The target is the ribosome-associated translation inhibitor RaiA from a Candidatus Woesearchaeota archaeon.

Target sequence: MAKEIPDQEIIQFIGLKELEPMEQETVQRLTTENYTKIKRDLKNITSLKVHVKTYKKEGEQKKFSLHVQAIYPGGTIESNRSHDFELPRAIHKAFNDIKEQIHHKLHTDTNREKAYE

Starting nanobody, numbered sequentially along the chain: DVQLVESGGGLVQPGGSLRLSCAYSGSTFGLYAVDWYRQAPGKERELVAGIIIGSGGYADSTNYADSVKGRFTISRDSAKNTVYLQMNSLKPEDTAVYYCNAQVDNWPREYDYWGQGTQVTVSS

The two are predicted to dock like this:
Amino acid sequence: MAKEIPDQEIIQFIGLKELEPMEQETVQRLTTENYTKIKRDLKNITSLKVHVKTYKKEGEQKKFSLHVQAIYPGGTIESNRSHDFELPRAIHKAFNDIKEQIHHKLHTDTNREKAYE
Amino acid sequence: DVQLVESGGGLVQPGGSLRLSCAYSGSTFGLYAVDWYRQAPGKERELVAGIIIGSGGYADSTNYADSVKGRFTISRDSAKNTVYLQMNSLKPEDTAVYYCNAQVDNWPREYDYWGQGTQVTVSS
């Protein structure tokens, strides 16, 4: 039976200290919410790295960049092209990308099993 | 590198319209944003409008400076690799050189590229 790794040890944030306090809270909260959903479908995740960068933090021009990497026994799933003017949208884009990749993998595995029945 | 070519500038009367084009080409892998800036003589360059290219099932996202909201519209034609700025109800205050800027994310590094600009003059 594989030992379960505590969620605190799985989720890692990079670039969080560069953000405003309210932005830091948003990253942590939305990541935790999305991780809960991902964990239901992607068994035994051992690492979830969330890297946040900001560009030109000035008025209307500020942009957020998200890079998310999930590691599990079957491999690695990454999202590296999630950007938005608004932080919550950038986070949702990144995790939607991760979820779509998980669902694609699950559907491919299911179809192969049916083909042998 | 990304190359940017602006076009569509010119002289127009107050209340008139112009459409600027920013054609982008070259090494566009990682290109995620194209913004329009402007710089009037003696002033700092300022954001006019920006577009973040849609990804992960999301449509393009747009943003505007307060001074142009409701008058200017940014849009993208991905088949032509071109971003447009439709400028309506032009005012003398809109007189400036307009530049497009492309932002590229080639993780872990970011790059930005600028066009040479196109002059817009709004005058009686």

All structures and changes in binding described here are predicted by computation, and none has been measured.

## Mutant 1: Y32I

The starting nanobody is the first template, the best design so far on which each mutation is made. The first mutation is Y to I at position 32 in CDR1, where the binder's tyrosine rests against the target's H83.

Predicted affinity decreases sharply, and the mutant cannot be placed on the target with confidence. A tyrosine ring offers a broad, flat face to a histidine, which the shorter, branched isoleucine probably cannot reproduce. The template is unchanged.

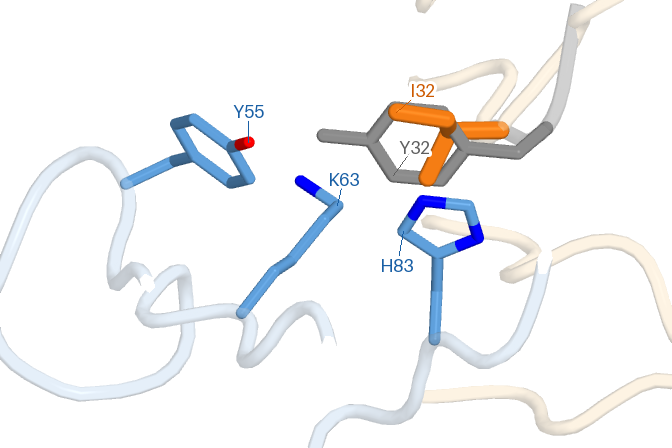
Y to I at position 32, overlaid on the template's pose near target Y55, K63 and H83, with the old side chain gray, the new one orange and target residues blue. Throughout, dashed lines are the polar contacts of just the one model drawn; only those that persist from model to model count as bonds in the text.

## Mutant 2: W107H

In CDR3, the binder's W107 lies against H51 and H67, both on strands of the target. The mutation is W to H at position 107.

The result is a large decrease in predicted affinity, with no reliable model of the complex. Histidine is aromatic too, but it is smaller and more polar, and likely covers too little of this surface. W107 stays.

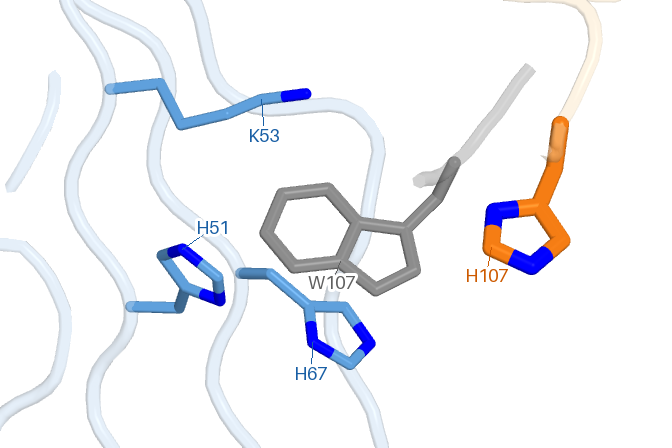
W to H at position 107, superimposed on the template's pose beside target H51, K53 and H67.

## Mutant 3: G50F

This mutant changes G to F at position 50 in CDR2. The glycine only grazes the target's F85.

Predicted affinity decreases steeply, and no convincing binding arrangement emerges. Pairing one phenyl ring with another can be favorable, but only where there is room. The added ring probably crowds the interface or neighboring binder residues, and the template keeps its glycine.

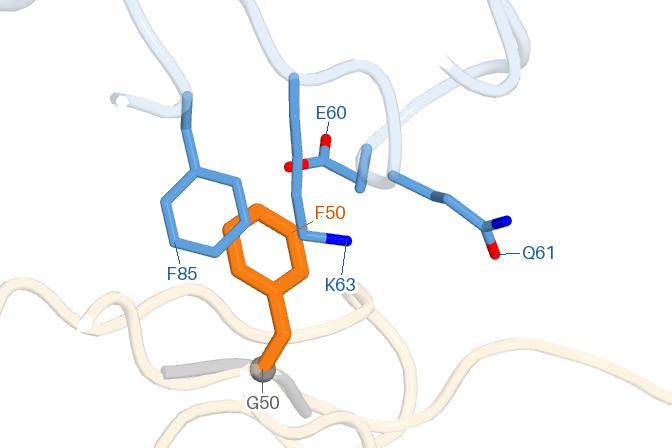
G to F at position 50, overlaid on the template's pose with target E60, Q61, K63 and F85.

## Mutant 4: G54D

Farther along CDR2, G54 makes no lasting contact with the target. The mutation is G to D at position 54.

Predicted affinity increases. The new aspartate forms a hydrogen bond with the target's H83, which the binder's Y32, I52 and D105 already contact. A carboxylate is a good acceptor for a histidine NH, so the gain plausibly comes from giving an unused position a polar partner. This mutant becomes the template.

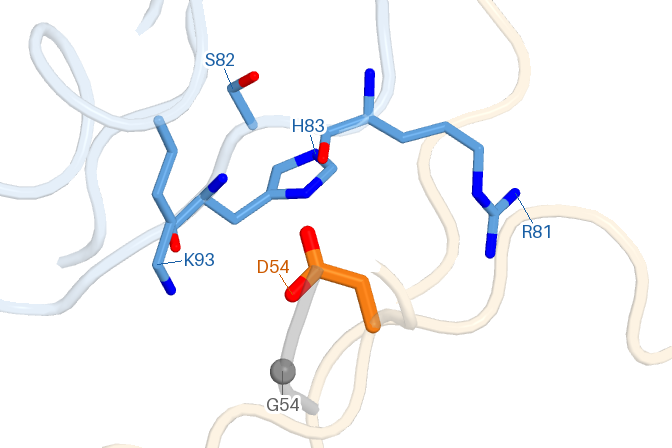
G to D at position 54, with the earlier binder laid onto the new pose near target R81, S82, H83 and K93.

## Mutant 5: V34M

The next mutation is V to M at position 34 in CDR1. The valine has no persistent contact with the target.

Here predicted affinity decreases greatly. Methionine makes no steady contact either, but the interface changes elsewhere. The binder's Y32 leaves the target's K63, while the binder's N63 settles against the target's Q61. One pairing of like charges, binder D112 with target E60, gives way to another, binder E44 with target E58. Position 34 usually points into a nanobody's core, so the longer side chain may act indirectly by displacing CDR1. The valine is retained.

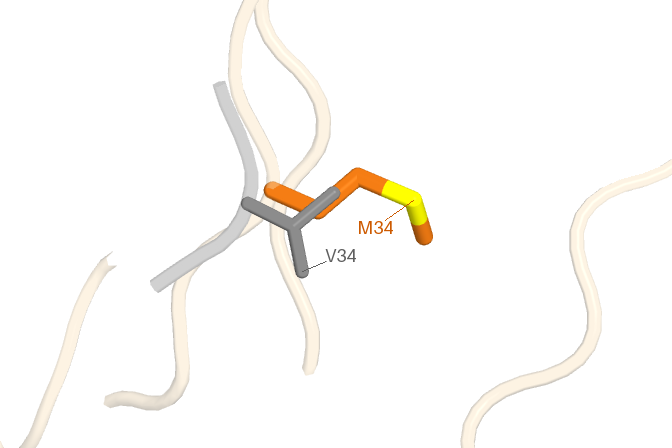
V to M at position 34, with no target residue near enough to be drawn.

## Mutant 6: D105Q

In the template, D105 of CDR3 forms a salt bridge with the target's K53, hydrogen bonds to S65 and H83, and packs against H83. The mutation is D to Q at position 105.

A large decrease in predicted affinity follows. Glutamine keeps the hydrogen bonds but loses the salt bridge and the packing. The binder also shifts, so that its Y32 and A33 part from the target's K63, and its L47 from Q61. A negative charge probably helps seat CDR3 on this lysine-rich surface in a way that hydrogen bonds alone do not. The mutation is dropped.

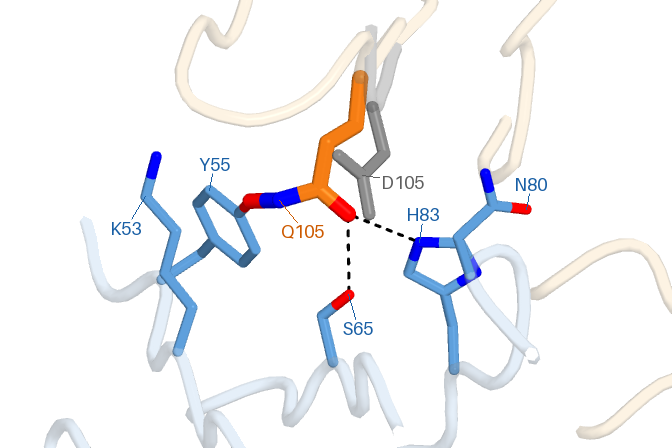
D to Q at position 105, among target K53, Y55, S65, N80 and H83.

## Mutant 7: I52D

The binder's I52, in CDR2, nestles among the target's K63, H83, D84 and F85. This mutant carries I to D at position 52.

Predicted affinity decreases drastically, and the model finds no dependable way to dock the binder. Although K63 is nearby, aspartate removes a hydrophobic side chain and would put a partly buried charge close to the target's D84. Both effects are likely to be costly, and the isoleucine stays.

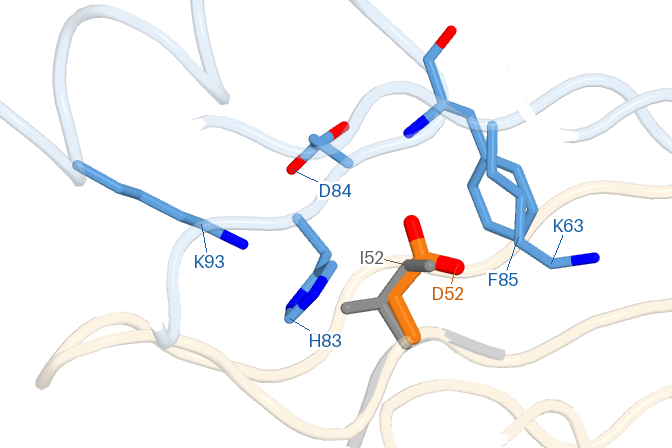
I to D at position 52, superimposed on the template's pose near target K63, H83, D84, F85 and K93.

## Mutant 8: A33V

The methyl group of A33, in CDR1, touches the target's K63. The mutation is A to V at position 33.

Predicted affinity again decreases by a wide margin, and the mutant's placement is uncertain. The target's K63 is closely surrounded by binder residues, including its salt-bridge partner D35, so a branched side chain may simply not fit. The template keeps A33.

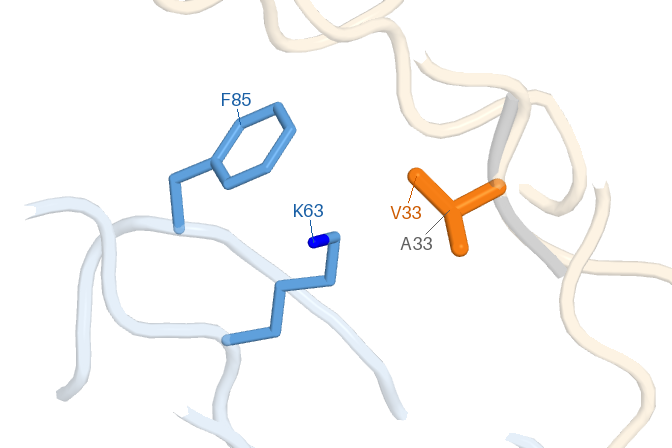
A to V at position 33, beside target K63 and F85.

## Mutant 9: Q103N

This mutant changes Q to N at position 103 in CDR3. In the template, the glutamine hydrogen bonds to the target's Y55 and packs against Y55 and K63.

Predicted affinity increases with this change. Asparagine hydrogen bonds to K63 and packs against it, while the binder's E110 now rests on Y55. Shortening the side chain by one methylene appears to place the amide well for the lysine and leave Y55 available to another part of CDR3. The template now carries both D54 and N103.

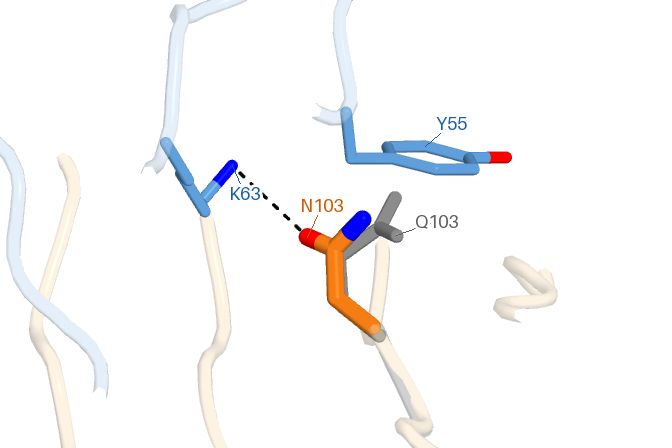
Q to N at position 103, next to target Y55 and K63.

## Mutant 10: D105E

In the current template, D105 has its salt bridge to the target's K53, and both hydrogen bonds to and packs against H83. The mutation is D to E at position 105.

Predicted affinity is essentially unchanged. Glutamate gives up the salt bridge but keeps the H83 contacts, hydrogen bonds to Y55 and S65, and packs against Y55. The binder's W107 also gains a hydrogen bond to the target's H67. Glutamine has nearly the same length and fares much worse, though on an earlier template, which suggests that the negative charge matters more than the particular salt bridge. With no clear gain, D105 remains.

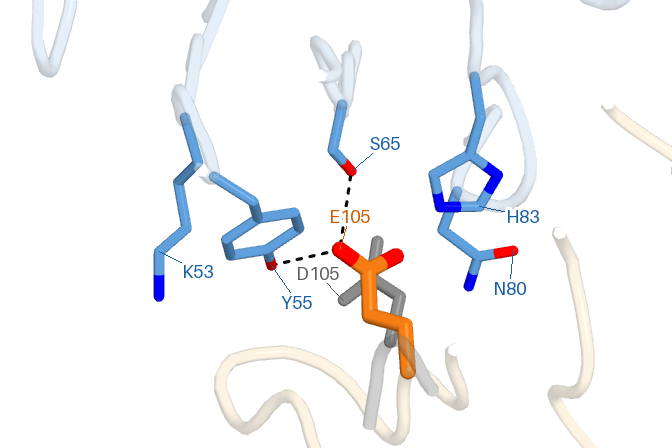
D to E at position 105, surrounded by target K53, Y55, S65, N80 and H83.

## Mutant 11: S55G

The binder's S55, in CDR2, only brushes K93 on the target's helix. The mutation is S to G at position 55.

There is no appreciable change in predicted affinity. Glycine has no steady contact with the target, so the serine's light touch seems to contribute little. The template stays as it is.

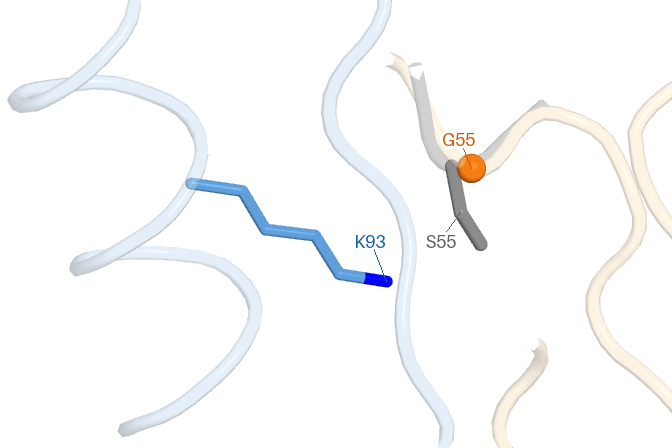
S to G at position 55, near target K93.

## Mutant 12: R109S

Next comes R to S at position 109 in CDR3, where the arginine makes only glancing contact with the target's K53.

Predicted affinity holds about level, and serine touches K53 just as lightly. Removing a positive charge near a lysine might be expected to help, but the arginine probably points mostly into solvent. The mutation is not carried forward.

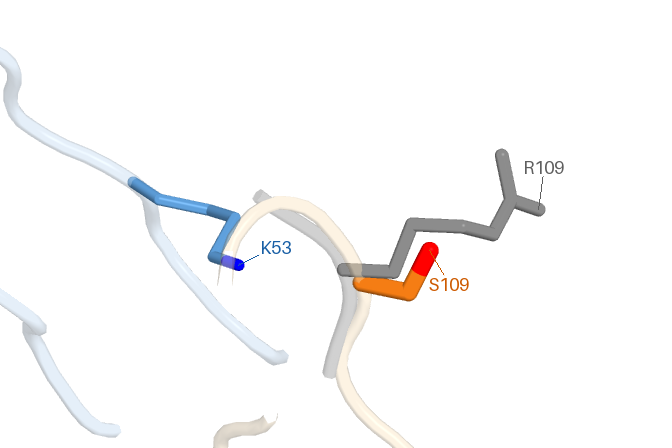
R to S at position 109, near target K53.

## Mutant 13: A33G

This mutant returns to the CDR1 alanine that lies against the target's K63, changing A to G at position 33.

Predicted affinity decreases. Glycine no longer contacts the lysine, and the binder's N103 stops packing against it as well. Taken with the valine mutant, this suggests a space that suits a methyl group: valine overfills it, while glycine leaves K63 less supported. Alanine is kept.

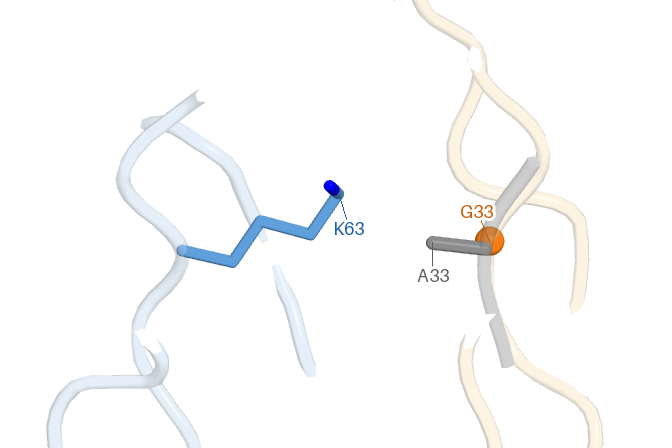
A to G at position 33, beside target K63.

## Mutant 14: I52V

The mutation is I to V at position 52, trimming one carbon from the side chain that contacts the target's K63, H83, D84 and F85.

Even this conservative change decreases predicted affinity. Valine still meets H83, D84 and F85 but falls short of K63. The binder's N103 also loses its packing on K63, and framework Y37 loses a hydrogen bond to the backbone of the target's Q61. Binder D112 moves away from the like charge of target E60, evidently without making up the loss. Isoleucine's extra reach seems to help hold K63 in place, and it is retained.

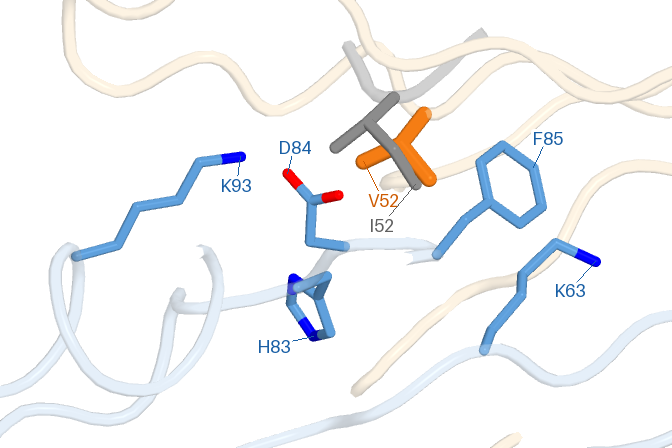
I to V at position 52, among target K63, H83, D84, F85 and K93.

## Mutant 15: I52Y

Here the same isoleucine, seated between the target's K63 and residues H83 to F85, undergoes the mutation I to Y at position 52.

The decrease in predicted affinity is large, and no trustworthy complex is obtained. The target's H83 and F85 could in principle partner an aromatic ring, but tyrosine is probably too long and rigid for the space. The template is unchanged.

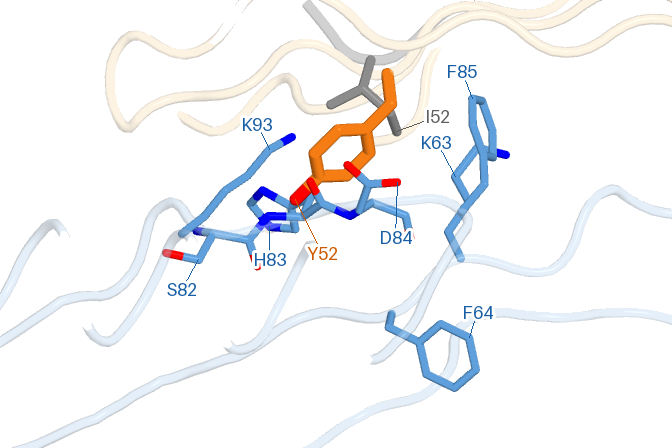
I to Y at position 52, overlaid on the template's pose with target K63, F64, S82, H83, D84, F85 and K93.

## Mutant 16: I52S

This mutant has I to S at position 52, putting a small polar residue where isoleucine packs against the target's K63, H83, D84 and F85.

Predicted affinity decreases sharply. Serine touches only F85. The binder's S61 loses its own packing on F85, and N103 loses its hydrogen bond to K63. Together, the substitutions at this position imply a need for a nonpolar side chain of closely matched size, so I52 stays.

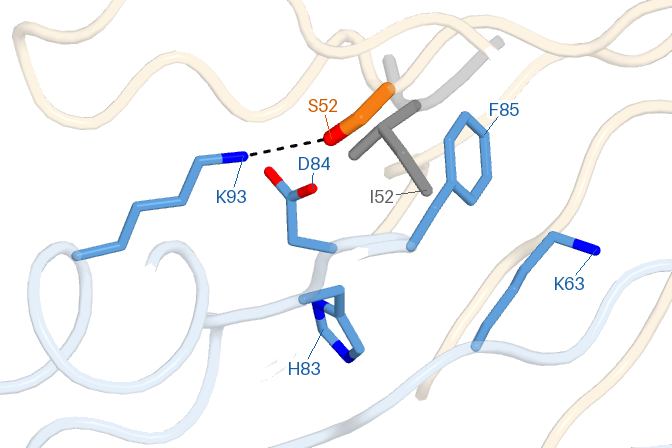
I to S at position 52, near target K63, H83, D84, F85 and K93.

## The resulting design

The best design is mutant 9, which combines G to D at position 54 with Q to N at position 103. Its predicted affinity is far higher than that of the starting nanobody, and its interface is modelled with moderate confidence.

Final sequence: DVQLVESGGGLVQPGGSLRLSCAYSGSTFGLYAVDWYRQAPGKERELVAGIIIDSGGYADSTNYADSVKGRFTISRDSAKNTVYLQMNSLKPEDTAVYYCNANVDNWPREYDYWGQGTQVTVSS

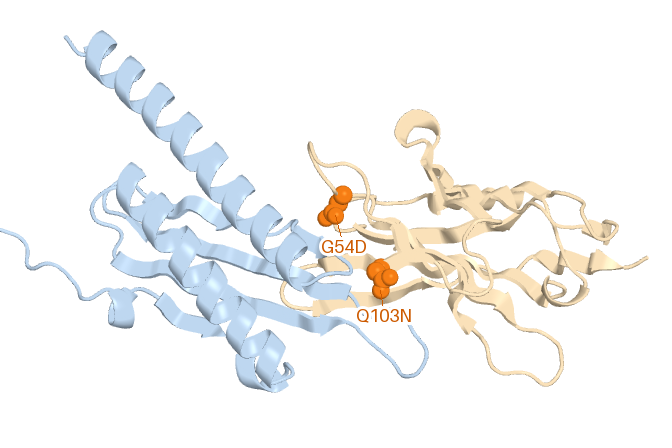
The whole final complex, with the target pale blue, the binder pale orange and the side chains that differ from the start as orange spheres.

## What the predictions favor

The modelled interface centers on the target's K63 and H83. Around K63, the predictions favor a close fit: alanine at binder position 33, isoleucine at 52 and the short amide of asparagine at 103, alongside a salt bridge from D35. At H83, they favor the aromatic ring of Y32, a hydrogen-bonding aspartate at 54 and an acidic residue, either D or E, at 105. The large ring of W107 suits the target's H51, K53 and H67.

Other binder contacts appear in the model but are not tested by mutation. Y58 lies along the target's helix at H92, K93 and N96, S61 and N63 pack against F85, and E110 and D112 form salt bridges with K53 and K57, respectively. Binder positions 55 and 109 tolerate the smaller residues tried, without benefit.

The predictions argue against adding bulk at binder positions 33, 34, 50 and 52, shrinking the side chains at 32, 33, 52 and 107, making 52 polar, or neutralizing 105. They favor preserving the snug packing and placing short polar side chains where they can hydrogen bond to the target's K63 and H83.